Designing an antibody Fv against a Cupriavidus RNA-binding protein

A phenylalanine sits on a helix of our target, an RNA-binding protein from Cupriavidus, offering a hydrophobic ring in a site rich in charged side chains. We follow an antibody Fv as mutations are tried against this site, each step building on the best design so far. All structures and outcomes here are model-based predictions, and none has been tested experimentally.

Target sequence: MSRLMLTNVDPDATDDDIHAFLRKYGLPDSNILEHLEGDGSRPSVVLTYDDVDAETLHKFAERIHHMFWRGRELVADVMHDRFA

Starting Fv: VH: EVQLQQSGPELVQPGASVKISCKTSGYTFTDYLVHWVKQSHGKSLEWIGGIDPDSGKASYKQSFKDKATLTVDKSSSTAYMELNSLTSEDSAVYYCATGGLAYWGQGTLVTVSA VL: DILLTQSPAILSVSPGERVSFSCRASQSVSSLLHWFQQRINGSPRLLIEYATKLASGIPSRFSGSGSGTDFTLTINSVESEDIADYYCQQQFSEPYTFGSGTKLEIK

The two are predicted to dock like this:
Amino acid sequence: MSRLMLTNVDPDATDDDIHAFLRKYGLPDSNILEHLEGDGSRPSVVLTYDDVDAETLHKFAERIHHMFWRGRELVADVMHDRFA
Amino acid sequence: EVQLQQSGPELVQPGASVKISCKTSGYTFTDYLVHWVKQSHGKSLEWIGGIDPDSGKASYKQSFKDKATLTVDKSSSTAYMELNSLTSEDSAVYYCATGGLAYWGQGTLVTVSA
Amino acid sequence: DILLTQSPAILSVSPGERVSFSCRASQSVSSLLHWFQQRINGSPRLLIEYATKLASGIPSRFSGSGSGTDFTLTINSVESEDIADYYCQQQFSEPYTFGSGTKLEIK
């Protein structure tokens, strides 16, 4: 399983809005979508994929990183699993 | 039901331009990129480019940057491709596709007369 | 540009046989490799996405395997309706590219 973090997401975007945006650029719907509050100024979303490997997810992150979506510049990162 | 209905066949002279339409229905038009693909007779498929219907931004294969122009009309859920300065090498079937390439138009035959 | 090489160009098999189509990429495309069927006078039809995921509405006799550079499409028991051209396609890096295709013929 691999995880994608999106930062600076429009706080009004629904889970369906987020999945629709990612589908547009070729990423399937995540198995899990979690919202991270932080300090509330730049909300984060973590998407967990059971069937997408990290190399593929890195390619998607590159594709969408710095895109303007719903008035905000997205930051996209693949979350690093803990090293063994 | 998702449908992509393309405009009819074109028979044109060298040097002319054509504009192919791709009218979509059965899904939210701005949810997916619209891609355009060329297939010359007896040959494989060649990606021309894609357009984001929400922003209107397009990307192109380098060899098509001076040949093709992609546009959209959100009000009619229609994508367009204009091909300019046509030569016999442009004779092909042209497809539009969306939904991550799950849905394809029926194709538009363009024939550039000798 | 990423070159996709499909082999063989033509497969000729009897109904009910298992058949495999090969696609080899000139550089890694990770799992961003998709398979399409095109019947005569038809539009391309998505069969397999992300190397292994069966597309909606596609019969279970179709399957895909591989990652990186070497990919295989398999039909485990060929039917007469499977007469078509088969293409692989990568969406790892623009420009997106298709393989040259393999024609499936039924004896």

The prefixes H: and L: mark the binder's heavy and light chains, and residues without a prefix belong to the target. Numbering is sequential along each chain and follows no antibody scheme.

At the start, the heavy chain meets the helical residues Lys24 and Tyr25. The light chain covers a second helical stretch, comprising Glu55, Thr56, Lys59, Phe60 and Arg63, and reaches a loop at Gly26 and Pro28.

1. We begin with L:L32I/L:K53M. L:Leu32 in CDR-L1 rests against Thr56, Lys59 and Phe60, while L:Lys53 in CDR-L2 has no consistent partner. The variant is predicted to bind less avidly than the starting design and is dropped. The isoleucine misses Lys59, the methionine only grazes Pro28, and L:Ser30 trades its hydrogen bond to Thr56 for packing. We cannot tell which mutation is responsible.

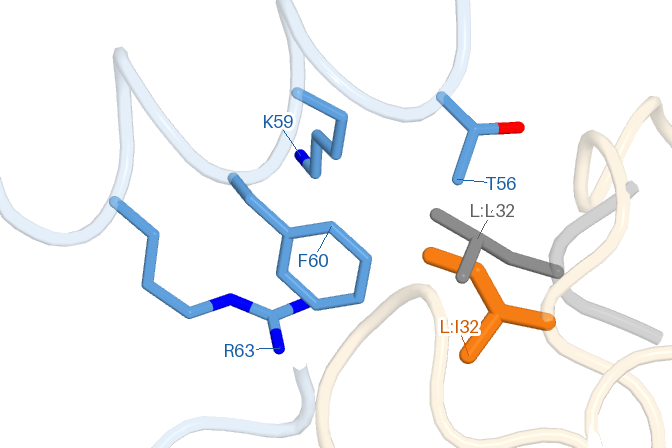
L:L32I beside Thr56, Lys59, Phe60 and Arg63, with the old side chain gray, the new one orange and target residues blue. Throughout, dashed lines are the polar contacts of just the one model drawn; some don't hold up in repeat predictions, and the text doesn't count them.

2. L:S28H enlarges a CDR-L1 serine that just brushes Glu55. The thing to know about this mutation is that it is predicted to weaken the interaction, so the serine stays. The histidine makes only glancing contact with Asp53 and Glu55, and L:Gln91 loses its backbone hydrogen bond to Arg63. That distant loss suggests a shift in how the Fv sits.

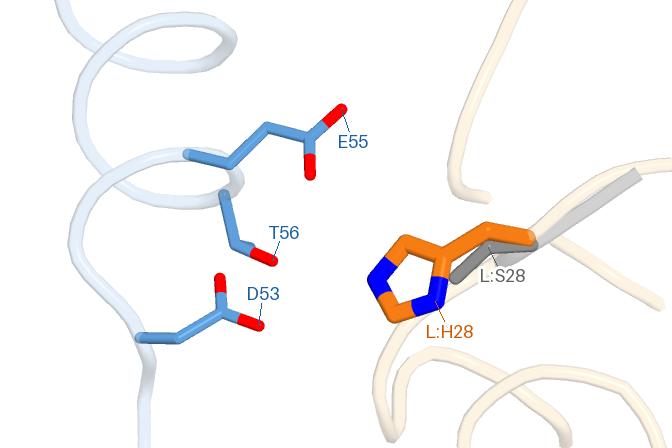
L:S28H near Asp53, Glu55 and Thr56, with the old binder laid onto the new pose.

3. L:S30T/L:Y50L changes two loops. L:Ser30 lies against Glu55 and hydrogen-bonds to Thr56, while L:Tyr50 in CDR-L2 rests on Pro28 and hydrogen-bonds to the Gly26 backbone. By the model's reckoning, the variant is a stronger binder, and it becomes the best design so far. The threonine keeps the serine's contacts and adds packing against Thr56. The leucine gives up the Gly26 bond but spans Pro28 and Phe60, plausibly a better match for these nonpolar rings. Nearby, L:Ser31 gains a hydrogen bond to Asp53 and packing against Thr56. This step alone cannot divide the credit.

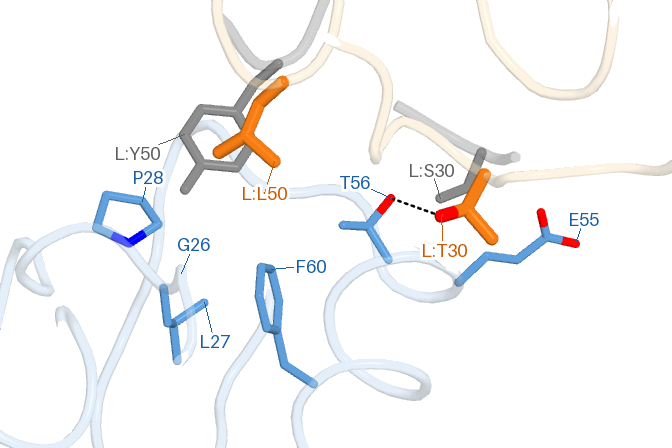
L:S30T/L:Y50L with Gly26, Pro28, Glu55, Thr56 and Phe60.

4. Next comes H:L33I/L:K53D. In the current design, H:Leu33 of CDR-H1 leans on Lys24, and L:Lys53 lightly touches Pro28 and Asp51. The variant is expected to bind far less avidly than the best design so far and is discarded. The model cannot place it reliably, so we have no new contacts to read. Aspartate may repel Asp51, or isoleucine may fit poorly against Lys24, or both.

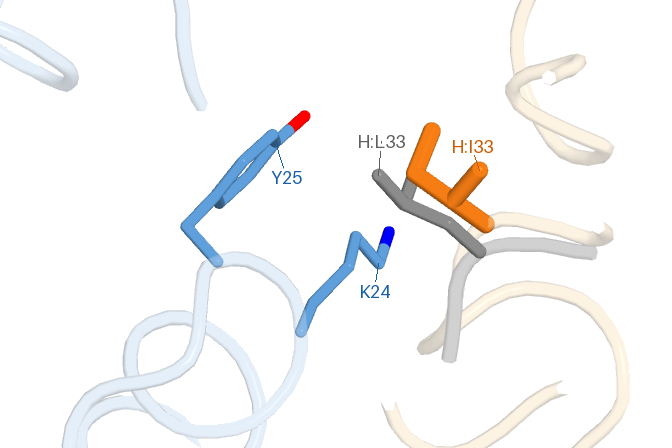
H:L33I near Lys24 and Tyr25, with the variant laid onto the earlier design's pose.

5. L:L50I swaps the leucine lying against Pro28 and Phe60 for its isomer. The thing to know here is that predicted binding is essentially unchanged, and leucine is retained. Isoleucine keeps Pro28 but loses Phe60, which suggests that an aliphatic residue of this size can serve without touching both.

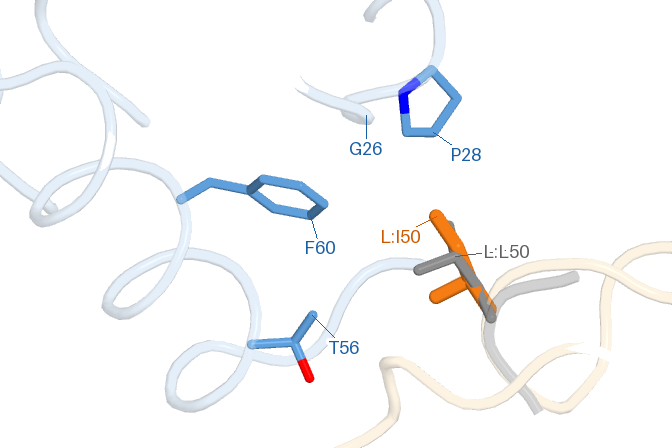
L:L50I among Gly26, Pro28, Thr56 and Phe60.

6. H:Y32T removes a CDR-H1 ring that lies against Arg23. By the model's reckoning, this variant is a weaker binder, and the tyrosine stays. Threonine no longer reaches Arg23 and only skims Lys24. An aromatic ring offers a broad surface to an arginine, which a short side chain probably cannot replace.

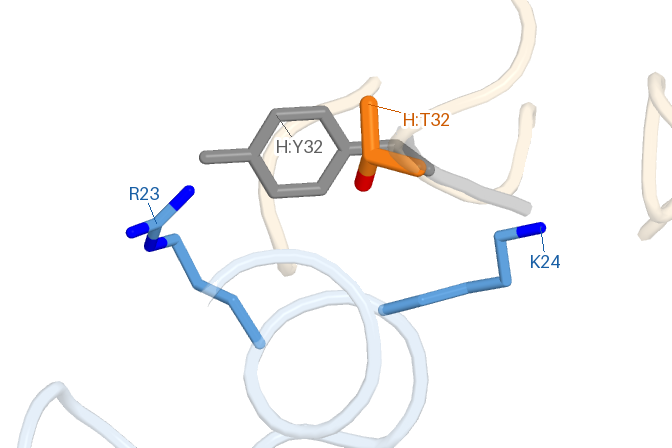
H:Y32T beside Arg23 and Lys24.

7. L:T30S restores the original serine where threonine contacts Glu55 and Thr56 and hydrogen-bonds to the latter. The variant is predicted to bind about as well as the best design so far, which keeps its threonine. Serine makes the same contacts, and L:Ser28 gains a hydrogen bond to Glu55. Because this variant differs from the start only by L:Y50L, we can infer that the leucine supplies most of the gain in step 3.

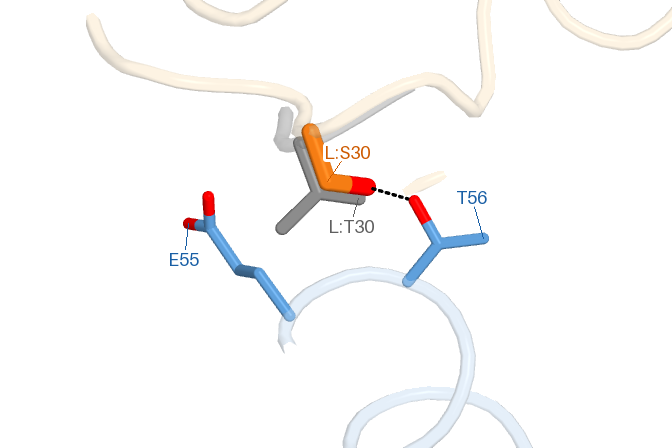
L:T30S beside Glu55 and Thr56.

8. H:D54Y replaces a CDR-H2 aspartate in marginal contact with Lys24. The thing to know about this mutation is that it weakens the modelled interaction, and it is not kept. Tyrosine touches Lys24 just as lightly, so the contacts do not explain the result. Losing a negative charge near the lysine is one possible cause.

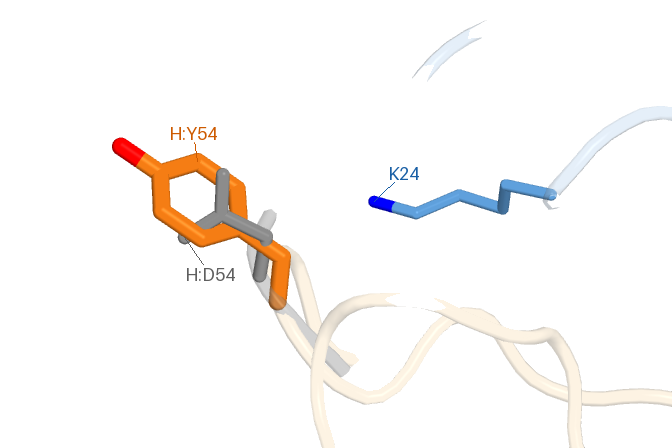
H:D54Y near Lys24.

9. L:S31A removes a hydroxyl from CDR-L1. L:Ser31 hydrogen-bonds to Asp53 and meets Thr56 through both packing and a backbone hydrogen bond. By the model's reckoning, the variant is as good a binder as the best design so far, and serine remains. Alanine loses the Asp53 bond but preserves the hold on Thr56. The lost bond may be worth little because water competes for such polar groups.

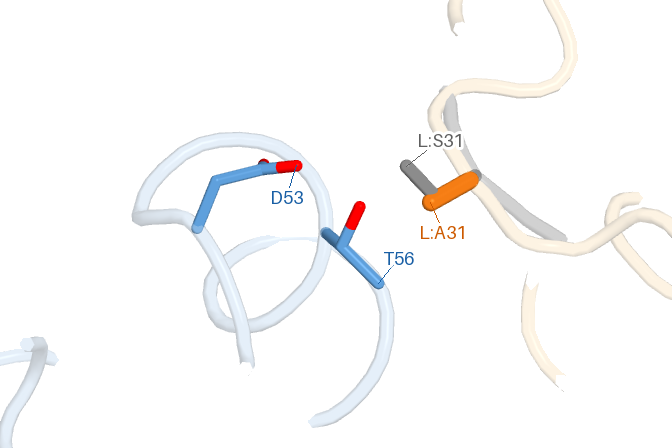
L:S31A beside Asp53 and Thr56.

10. L:L50F puts an aromatic ring where leucine meets Pro28 and Phe60. The variant is expected to bind less avidly and is set aside. Phenylalanine reaches the same partners, but L:Ser31 loses its packing against Thr56, while H:Asp31 gains a salt bridge to Arg23. With tyrosine also trailing leucine here, a ring may be too bulky to let CDR-L1 settle.

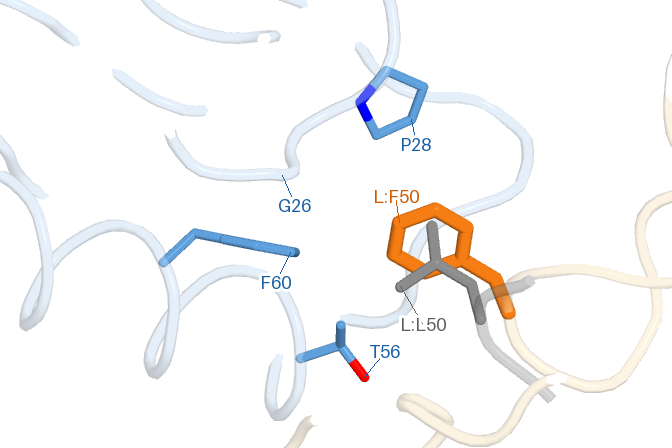
L:L50F among Gly26, Pro28, Thr56 and Phe60.

11. L:L50S gives the same position, facing Pro28 and Phe60, a small polar residue. The thing to know is that it is expected to weaken the interaction, so leucine again stays. Serine finds no lasting contact, and L:Ser31 lets go of both Asp53 and Thr56. Hydrophobic filling at this position appears to support the neighboring loop's contacts too.

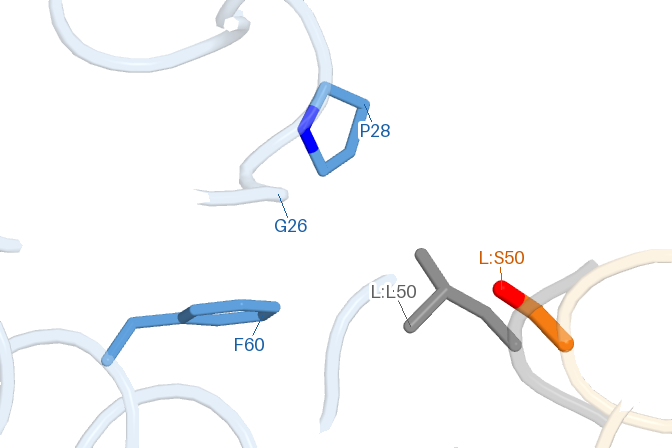
L:L50S near Gly26, Pro28 and Phe60.

12. L:K53H/L:Q91W alters the lysine that brushes Pro28 and Asp51, along with the CDR-L3 glutamine whose backbone hydrogen-bonds to Arg63. By the model's reckoning, the variant is on a par with the best design so far, and neither mutation is adopted. Histidine settles against Asp51 and hydrogen-bonds to its backbone, with no evident net benefit. Tryptophan keeps the Arg63 bond, as is reasonable for a main-chain contact.

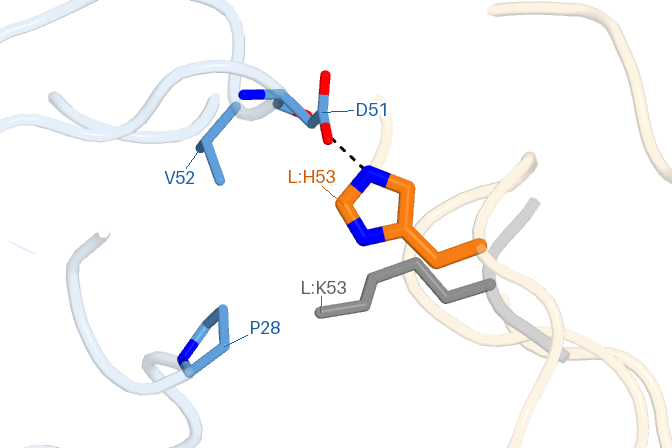
L:K53H beside Pro28, Asp51 and Val52.

13. H:D52Y replaces a CDR-H2 aspartate that lies against Lys24, forms a salt bridge with it and hydrogen-bonds to Tyr25. The variant is predicted to bind far less avidly and is rejected. No trustworthy arrangement of the complex emerges. Tyrosine cannot supply the charge that pairs with Lys24, and its bulk may also crowd this part of the interface.

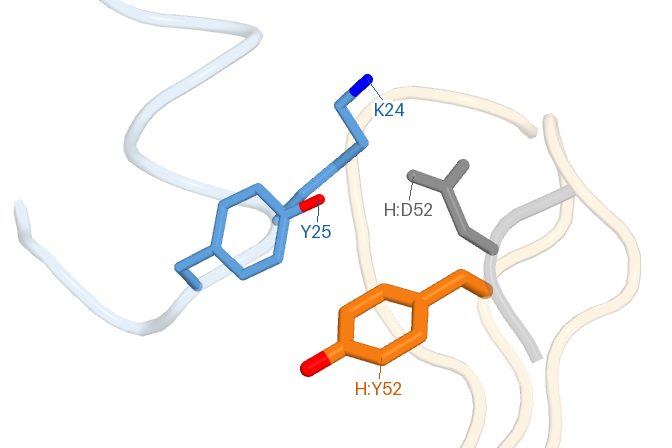
H:D52Y beside Lys24 and Tyr25.

14. L:L32I now comes alone, changing the leucine that rests on Thr56, Lys59 and Phe60. The thing to know this time is that it strengthens the predicted interaction, and the variant becomes the best design so far. Isoleucine has the same partners, so any improvement in fit is subtler than the contacts reveal. The contrast with step 1 could reflect the absence of L:K53M or the mutations adopted since.

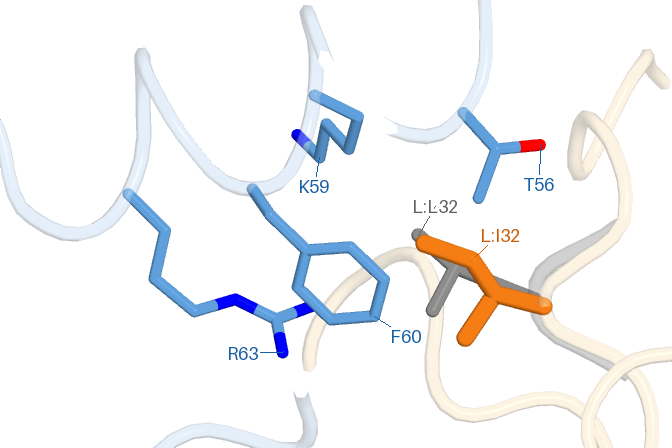
L:L32I with Thr56, Lys59, Phe60 and Arg63.

15. H:D31E lengthens a CDR-H1 acid that only skims Ala20, Arg23 and Lys24. By the model's reckoning, the variant binds about as well as the best design so far, and aspartate is retained. Glutamate reaches Ala20 and forms a salt bridge with Arg23. The cost of desolvating and ordering a flexible charged side chain may cancel the benefit.

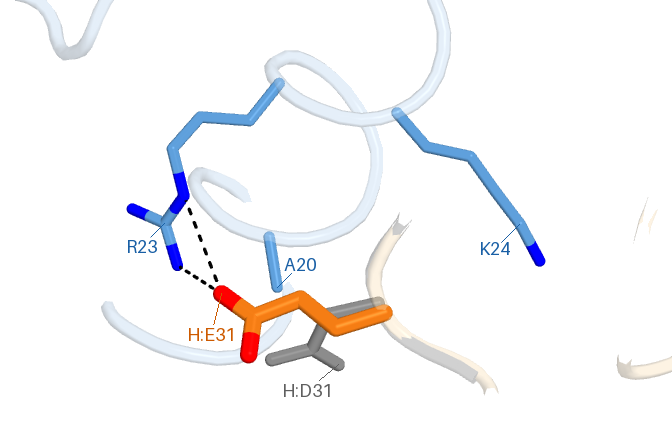
H:D31E near Ala20, Arg23 and Lys24.

16. H:L33F introduces a ring where leucine leans on Lys24. The variant is predicted to bind more avidly, and it is carried forward as the best design so far. Phenylalanine covers both Lys24 and Tyr25, although H:Asp52 gives up its packing against the lysine. The broader side chain probably buries more of the lysine's hydrocarbon stem and the adjacent tyrosine.

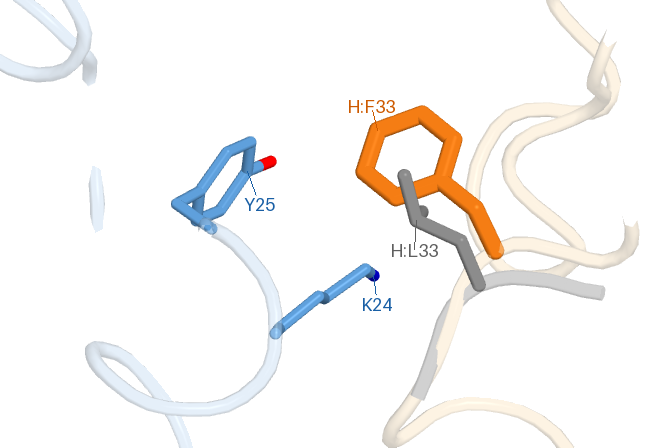
H:L33F beside Lys24 and Tyr25.

17. H:F33A trims the side chain covering Lys24 and Tyr25 to a methyl group. The thing to know about this mutation is that it greatly weakens the computed interaction, so phenylalanine stays. Alanine scarcely reaches Lys24 and misses Tyr25, and new packing between H:Asp31 and Ala20 does not compensate. The likely cause is a gap where nonpolar surfaces had met.

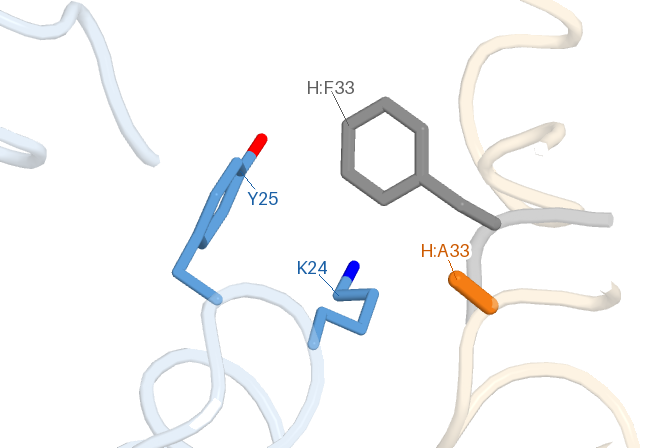
H:F33A beside Lys24 and Tyr25.

18. H:F33P/L:I32K replaces both the phenylalanine on Lys24 and Tyr25 and the isoleucine on Thr56, Lys59 and Phe60. By the model's reckoning, the variant is a far weaker binder, and it is dropped. Its position on the target is too uncertain to assign contacts. Proline removes the aromatic surface and may distort CDR-H1, while lysine brings positive charge toward Lys59 and Phe60, but we cannot separate these effects.

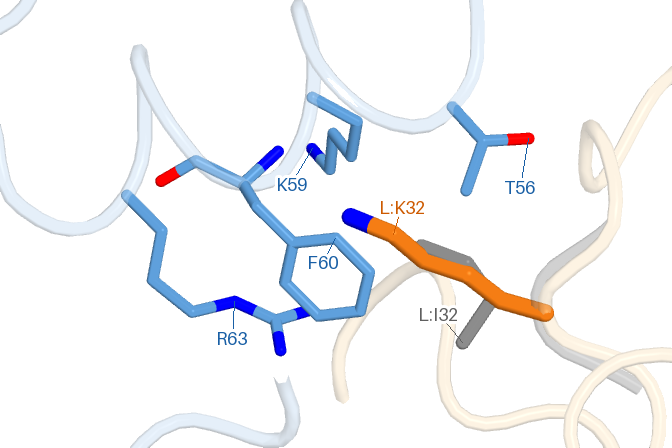
L:I32K near Thr56, Lys59, Phe60 and Arg63, with the variant laid onto the earlier design's pose.

The best design overall comes from step 16 and carries H:L33F/L:S30T/L:L32I/L:Y50L. It is predicted to bind far better than the starting Fv, and its interface is modelled with confidence.

Final Fv: VH: EVQLQQSGPELVQPGASVKISCKTSGYTFTDYFVHWVKQSHGKSLEWIGGIDPDSGKASYKQSFKDKATLTVDKSSSTAYMELNSLTSEDSAVYYCATGGLAYWGQGTLVTVSA VL: DILLTQSPAILSVSPGERVSFSCRASQSVTSILHWFQQRINGSPRLLIELATKLASGIPSRFSGSGSGTDFTLTINSVESEDIADYYCQQQFSEPYTFGSGTKLEIK

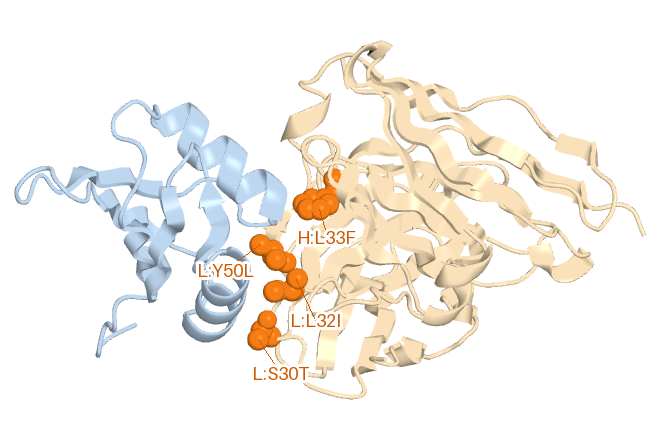
The whole final complex, with the target pale blue, the binder pale orange and side chains that differ from the start as orange spheres.

What does this target want from a binder? Around Lys24, the predictions favor an acid beside an aromatic ring: H:Asp52 pairs with the lysine's charge, while H:Phe33 packs against it and Tyr25. The backbone of H:Thr30 adds a hydrogen bond to Lys24, and H:Tyr32 both lies against Arg23 and hydrogen-bonds to it. Nearby, H:Asp54 is preferred to tyrosine despite its slight contact.

Around Phe60 and Pro28, they favor medium-sized aliphatic side chains, namely L:Ile32 and either L:Leu50 or L:Ile50. The surrounding positions are more forgiving, with serine tolerated in place of L:Thr30 and alanine in place of L:Ser31, both preserving contact with Thr56. In the final model, L:Lys53 forms a salt bridge with Asp51, L:Phe92 rests on Lys59, and the L:Gln91 backbone holds Arg63.

The predictions argue against shrinking H:Tyr32 or H:Phe33, exchanging H:Asp52 for a bulky neutral residue, or giving L:Leu50 an aromatic or small polar replacement. Extra polar contacts do not reliably help. What the predictions favor most is well-fitted nonpolar packing on both helical stretches, with the salt bridge to Lys24 left intact.